# Substitutions in a minibinder against an NlpC/P60 domain protein

The target is an NlpC/P60 domain-containing protein from Burkholderiales, and the sequence used here may be a single domain of it. The binding site spans helices, strands and loops, and mixes hydrophobic side chains with histidines and positively charged groups.

Target sequence: MDVKYYQEQNYPNPPCWNMVADVYTRELGQGVQDFRTVTDSIRDIANAFRFALQKSNNGFMQIPEPVNMCIVLMGKSHKLGIHHCGIFLDGHVLHALPEGVVYQDMASLKDIYPLIEFWSKA

Starting binder, 67 residues: SNMSREELSRAGERYEQEMIALFKAGASRAEFLAVGNKYIELHRRNGTPEDLQDAEDLVSAYLDHIQ

Structure prediction before any mutation:
């Protein structure tokens, strides 16, 4: 997987989910269900993300430890919950923000997003 | 401020509804922040330090989805 290719892309809103969908399409030939038909509120987006993952191509399951290419769900605080997503690769997470795609190590990521969930196909 | 916990919650909810509407409409970052900054200031003036942090986190989370 060429991380630099993704870092050169600009993804439409919401960039994080659209990048995850692009990675799954390009690298794995798999679709990821769109979450946007469910909510327009950041406070509710966690359940929209989880629901979309559970409905995608035989479903994703939450796993305790990351594996390469698993989906990472992230949140800035317990009260806010999950509101961001990315792809785990080699101890880093590839994730898209409006400013661009970032490839960030897990330790630095945890300082920004203390809530982290890993989701993979079984 | 003399604002009660319940009054703070109601005022905050009004701003959150505006933010949801702007997000749904695809508003620019500047349009969104016009309301987002009022939401933050409401909690800065009338809330606990935790209330302020929660408000900042919410607005920041929206901005991660808006160009």

At the start, helix 1 of the binder lies against target Asp40, Ser41 and Arg43. Helix 3 covers a broader surface that includes target Ile42, Ile45, Lys76, Lys79, His83 and Leu97. All structures and effects described here are computed, and none comes from a binding measurement. Each step makes one substitution in the working design, meaning the best design so far, and is judged against it.

## The basic residues and the strand surface

Step 1 changes Glu16 to Val in binder helix 1, and predicted affinity is lower. The glutamate forms a salt bridge with target Arg43, whereas valine can only rest against that arginine. Binder Ile20 also loses contact with target Asp40, and binder Leu58 with Arg43. A small hydrophobic group appears to be a poor exchange for the charge pair, and Glu16 stays.

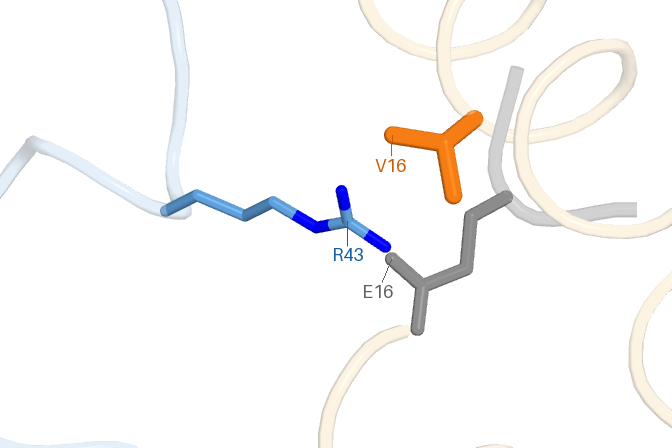
Glu16 to Val beside target Arg43, with the old side chain in gray, the new one in orange and the target in blue. These views use one predicted model apiece and draw its polar contacts as dashes; the text follows the consensus of the predictions, so the two can differ.

Step 2, Asp64 to Glu in binder helix 3, gives higher predicted affinity. The aspartate pairs with target Lys76 and touches Leu97. Glutamate keeps the Leu97 contact and trades the salt bridge for hydrogen bonds to target His83 and Tyr113, while also lying against His84 and Tyr113. Its extra methylene probably brings the carboxylate within reach of these partners. The gain comes even though binder Ser60 loses its hydrogen bond to Lys76 and binder Leu58 leaves target Ile42. Glu64 enters the working design.

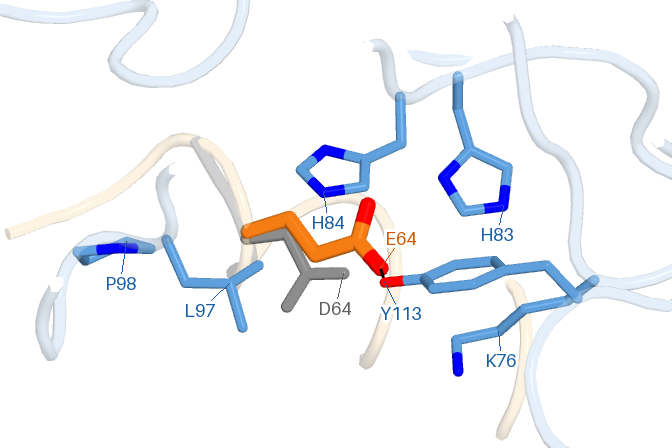
Asp64 to Glu among target Lys76, His83, His84, Leu97 and Tyr113.

In step 3, Asp57 to Leu in binder helix 3 leaves predicted affinity about the same. Either side chain rests against target Lys76, which suggests that this contact does not depend on charge. Binder Glu64 picks up a salt bridge with Lys76 and loses touch with target His84. The substitution is not carried forward.

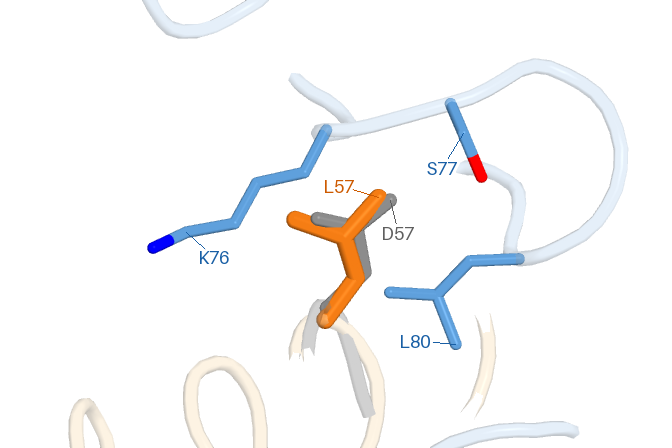
Asp57 to Leu near target Lys76, Ser77 and Leu80.

Step 4 takes Asp54 to Thr, earlier in the same helix, and lowers predicted affinity. The aspartate lies against target Lys79 and forms a salt bridge with it, while the neutral threonine hardly reaches the lysine. New contacts from binder Leu58 to target Ile42 and Leu80, and from binder Glu64 to target Lys76, apparently fail to make up for that pairing. Asp54 is kept.

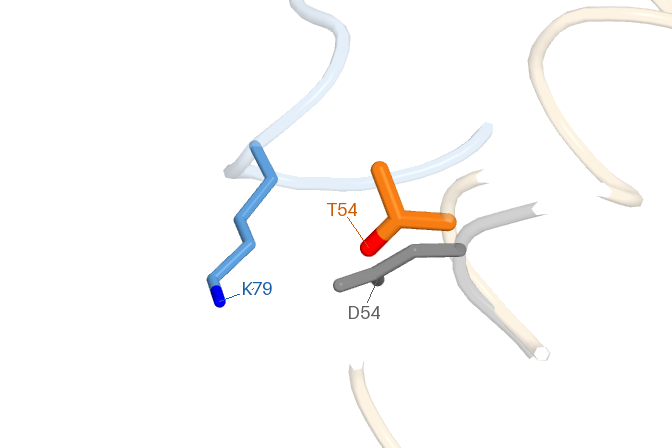
Asp54 to Thr beside target Lys79.

With binder Glu64 to Gln in step 5, predicted affinity is lower. Glutamine has nearly the same shape as glutamate but no charge. It holds the hydrogen bond to target Tyr113 and the contact with Leu97, yet lets go of His83 and His84, and binder Asp57 comes away from target Lys76. The comparison suggests that the carboxylate matters as well as the reach.

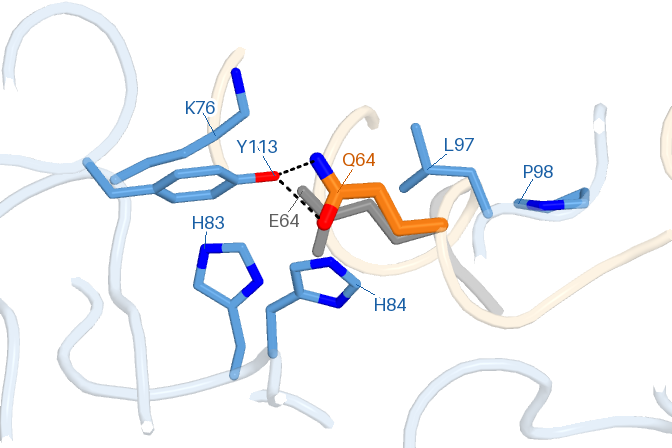
Glu64 to Gln with target Lys76, His83, His84, Leu97 and Tyr113.

## Along helix 3 and around target Arg43

Step 6 changes Leu63 to Val in binder helix 3, and predicted affinity drops. Both residues only graze target Pro98. Next door, binder Glu64 loses its hold on target His83 and His84 and pairs with Lys76, while binder His65 and Gln67 gain contacts with target Pro14 and Asn13, respectively. Valine branches close to the backbone and favors helices less than leucine does, so the cost may arise indirectly, through the shape of the helix.

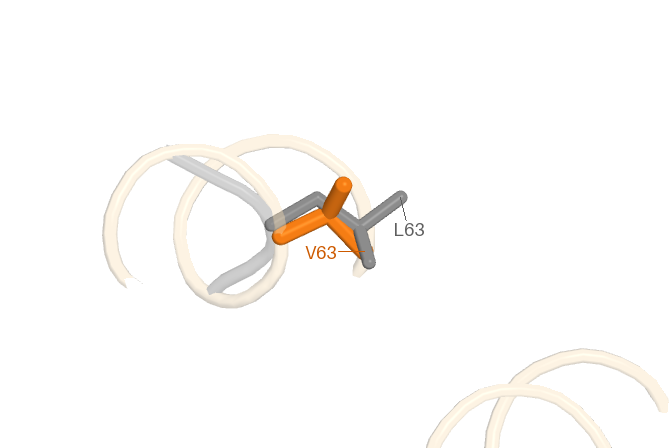
Leu63 to Val, with no target residue near enough to be drawn.

Step 7, Leu58 to Glu in binder helix 3, makes little difference to predicted affinity. Leucine leans on target Arg43, whereas glutamate forms a salt bridge with it and touches Leu80. Binder Asp54 loses its close packing against target Lys79. The new charge pair may add little because binder Glu16 already engages this arginine. Leu58 remains in the working design.

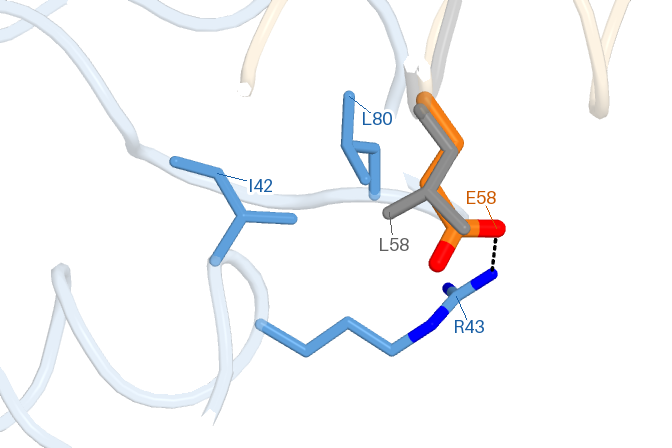
Leu58 to Glu near target Ile42, Arg43 and Leu80.

In step 8, binder Glu64 to His makes predicted affinity much lower. The ring sits against target His83, His84 and Leu97 and still hydrogen-bonds to Tyr113, but the negative charge and the hydrogen bond to His83 are gone. Binder Asp57 and Ser60 both leave target Lys76, and the backbone of binder His65 loses its hydrogen bond to target Asn13. Accommodating the ring may disturb neighboring parts of the interface.

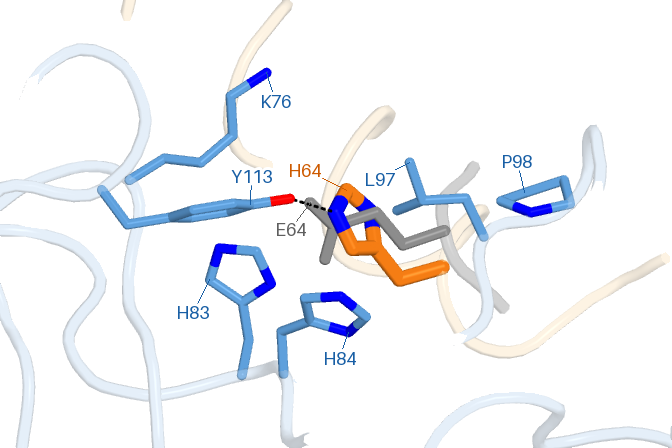
Glu64 to His among target Lys76, His83, His84, Leu97 and Tyr113.

Step 9 changes Glu16 to Tyr in binder helix 1, and the result is lower predicted affinity. Tyrosine lies against target Arg43 without replacing the salt bridge, and binder Asp57 loses contact with target Lys76. Since a small aliphatic residue and a large aromatic one both fall short here, the negative charge is the likely reason that glutamate is favored.

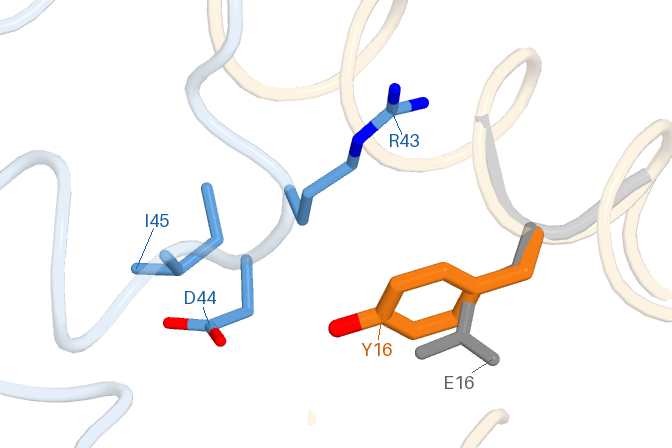
Glu16 to Tyr near target Arg43, Asp44 and Ile45, with the old binder laid onto the new pose.

After binder Leu58 to Arg in step 10, predicted affinity is essentially unchanged. The new arginine touches target Leu80 but brings a positive charge close to Arg43. Binder Glu13 forms a salt bridge with Arg43 and binder Ile20 also meets it, which may offset the repulsion. Position 58 thus tolerates either charge without benefiting from it, and leucine is retained.

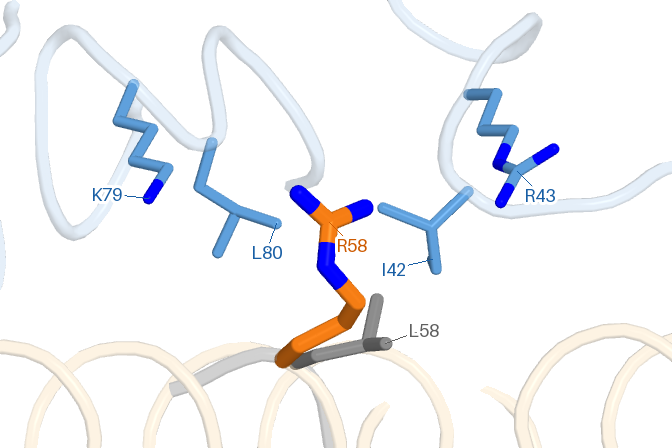
Leu58 to Arg with target Ile42, Arg43, Lys79 and Leu80.

## The Asp40 loop of the target and the binder's periphery

Step 11, Phe23 to Tyr in binder helix 1, lowers predicted affinity. In the working design the phenylalanine only brushes target Asp40 and Ile42, and tyrosine makes no consistent contact with the target. Binder Glu64 gains the salt bridge to target Lys76 and loses contact with His84, but the same shift carries no evident penalty in step 3. The contacts do not clearly explain this loss.

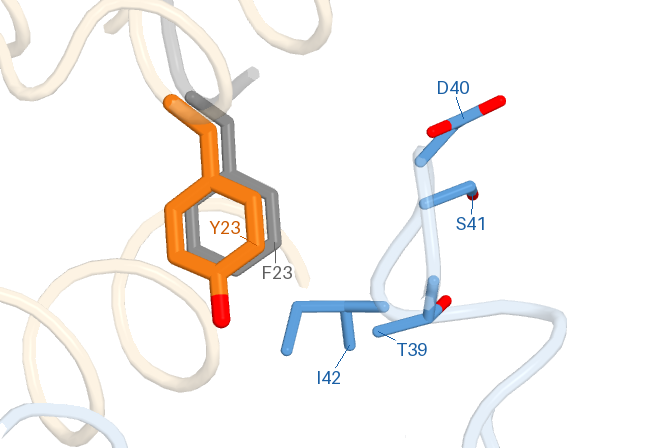
Phe23 to Tyr beside target Thr39, Asp40, Ser41 and Ile42.

Step 12 takes binder Leu63 to Pro, and predicted affinity is far lower. The leucine has only a marginal contact with target Pro98, yet with proline the binder can no longer be placed reliably on the target. Proline lacks the backbone amide hydrogen that a helix needs, so it probably distorts helix 3 between two interface residues, Tyr62 and Glu64.

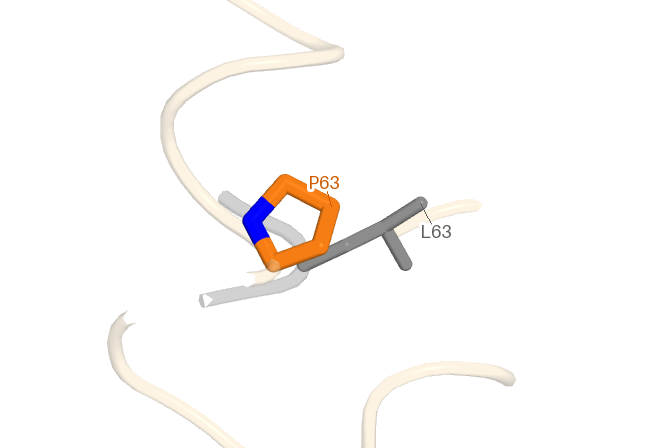
Leu63 to Pro, with no target residue within drawing distance.

In step 13, Tyr62 to Phe in binder helix 3 gives lower predicted affinity. Tyrosine lies against target Ser41 and Ile42, with hydrogen bonds to Ser41 and to the backbone of Ile42. Phenylalanine keeps only the packing against Ile42, and binder Asp54 also sits less closely on target Lys79. As the two residues differ only by a hydroxyl, its hydrogen bonds are the likely source of tyrosine's advantage.

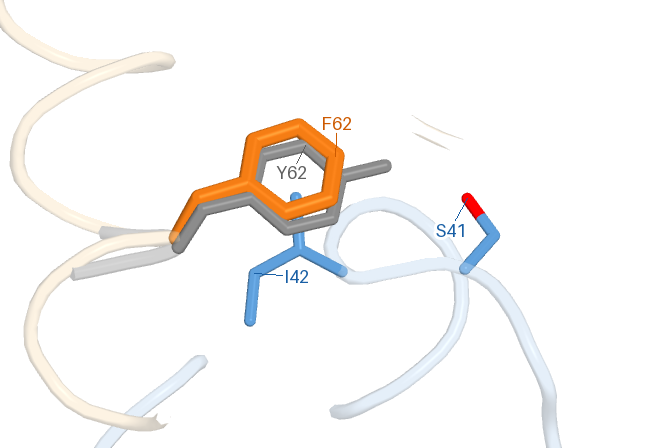
Tyr62 to Phe beside target Ser41 and Ile42.

Step 14 changes Arg5 to Glu near the start of binder helix 1, and predicted affinity holds roughly level. Neither residue has a lasting contact with the target, which fits the indifference to a charge reversal. Binder His65 gains a contact with target Pro14, and the working design keeps Arg5.

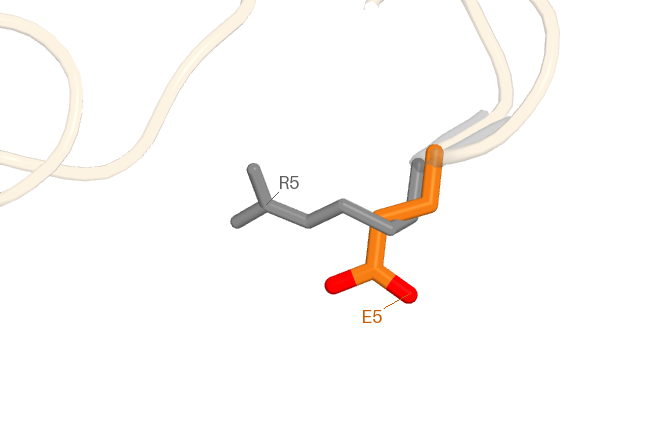
Arg5 to Glu, with no target residue close enough to appear.

## The end of helix 3 and the flanking contacts

With binder Glu64 to Phe in step 15, predicted affinity is lower. The phenyl ring touches target His83, His84, Leu97 and Tyr113, the same residues that glutamate meets, but makes none of its hydrogen bonds. Binder Ser60 also leaves target Lys76, and the backbone bond to target Asn13 passes from binder His65 to Gln67. Covering this surface seems insufficient without satisfying its polar groups.

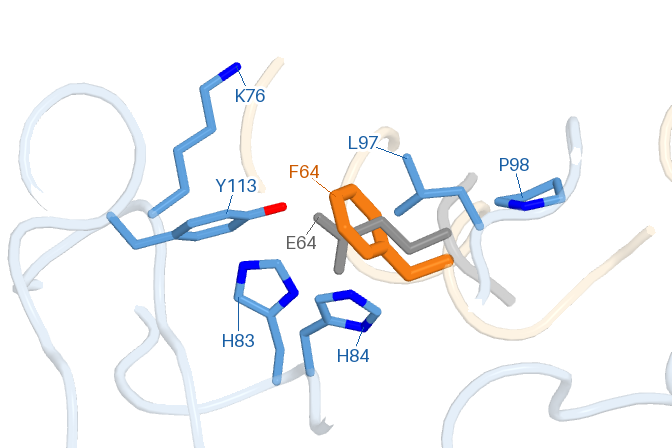
Glu64 to Phe among target Lys76, His83, His84, Leu97 and Tyr113.

Step 16, Phe23 to His in binder helix 1, leaves predicted affinity about where it is. Histidine makes firmer contact with target Asp40, while binder Leu58 meets target Ile42 and binder His65 meets target Pro14. Meanwhile binder Glu64 exchanges its contacts with target His83 and His84 for a salt bridge with Lys76. These gains and losses may cancel, and Phe23 stays.

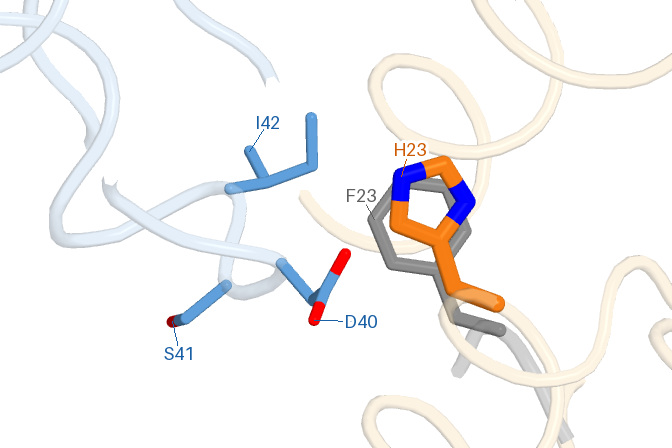
Phe23 to His near target Asp40, Ser41 and Ile42.

In step 17, binder Leu63 to Tyr lowers predicted affinity. The larger side chain only skims target Pro98 and Glu99, while binder Arg29 gains a contact with Pro98 and binder His65 with target Pro14. Nothing in these contacts accounts for the decline. Together with the valine and proline results, it suggests that leucine supports the binder's own structure.

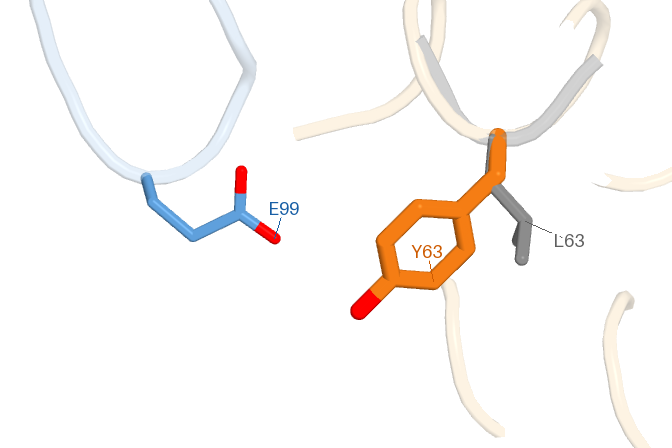
Leu63 to Tyr beside target Glu99.

Step 18 takes binder Glu64 to Ile, and predicted affinity comes out lower. Isoleucine rests against target His84 and Leu97 but cannot hydrogen-bond to His83 or Tyr113. Binder Ser60 again leaves target Lys76, and binder His65 loses its backbone bond to target Asn13. Of the residues tried at position 64, only glutamate bonds to both His83 and Tyr113, which plausibly explains its lead.

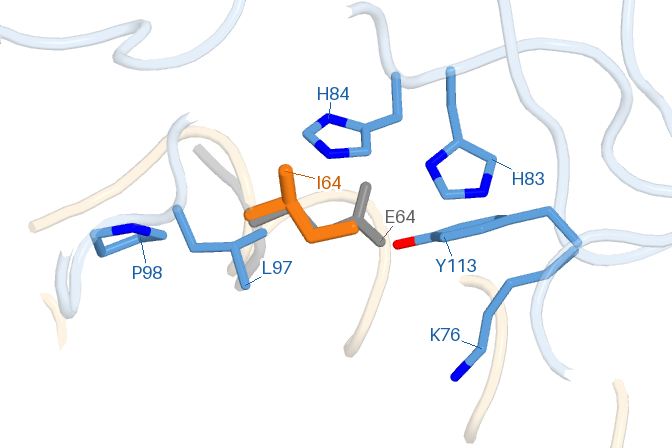
Glu64 to Ile with target Lys76, His83, His84, Leu97 and Tyr113.

Step 19 changes His65 to Tyr in binder helix 3, and predicted affinity is higher. Both residues lie against target Ile42 and Ile45 and hydrogen-bond to the backbone of His83. Tyrosine gives up the backbone hydrogen bond to target Asn13 but extends to Pro14 and Cys16, and binder Leu58 regains contact with Ile42. The larger ring probably fills this mostly hydrophobic pocket more completely while preserving a polar anchor. Tyr65 joins the working design.

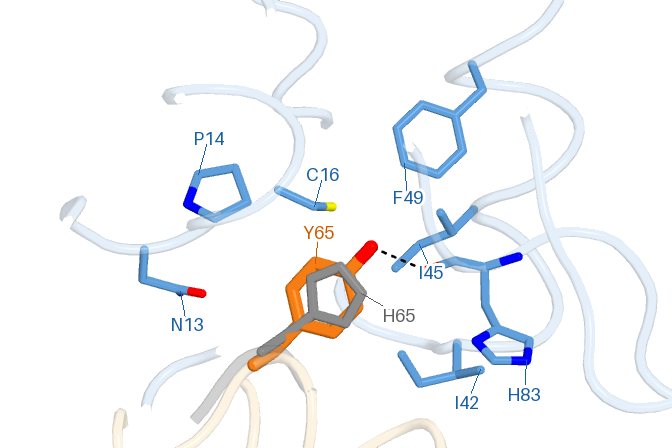
His65 to Tyr among target Asn13, Pro14, Cys16, Ile42, Ile45, Phe49 and His83.

## The whole interface

The best design overall carries Asp64 to Glu and His65 to Tyr. Its predicted affinity is much higher than that of the starting binder, and its interface is modelled with confidence.

Final sequence: SNMSREELSRAGERYEQEMIALFKAGASRAEFLAVGNKYIELHRRNGTPEDLQDAEDLVSAYLEYIQ

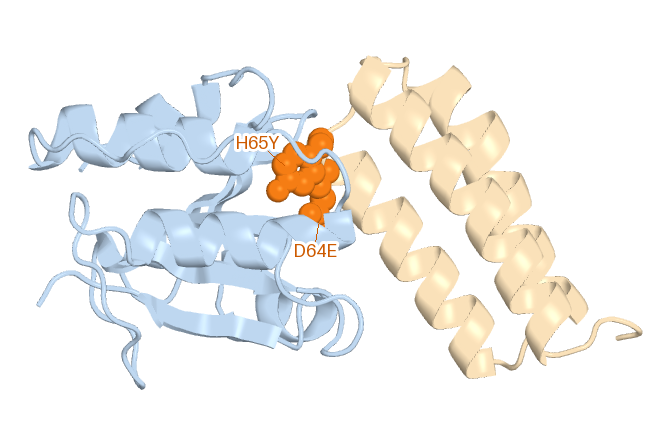
The final complex, with the target in pale blue, the binder in pale orange and the substituted side chains Glu64 and Tyr65 as orange spheres.

The predictions favor a binder anchored by the end of helix 3. Position 64 is best served by glutamate, an acid long enough to hydrogen-bond to target His83 and Tyr113. Position 65 favors tyrosine, which fits among target Pro14, Cys16, Ile42 and Ile45 and bonds to the His83 backbone. Position 62 also favors tyrosine, apparently because its hydroxyl reaches the backbone of target Ile42. Acidic residues at binder positions 16 and 54 support this anchor by pairing with target Arg43 and Lys79, respectively.

Binder positions 5, 57 and 58 tolerate the substitutions tried, and position 23 accepts histidine but fares worse with tyrosine. The predictions argue against neutralizing Glu16 or Asp54, removing the Tyr62 hydroxyl, or placing a shorter, neutral or aromatic side chain at position 64. They also favor keeping Leu63, despite its slight contact with the target, and above all keeping proline out of that turn of the helix.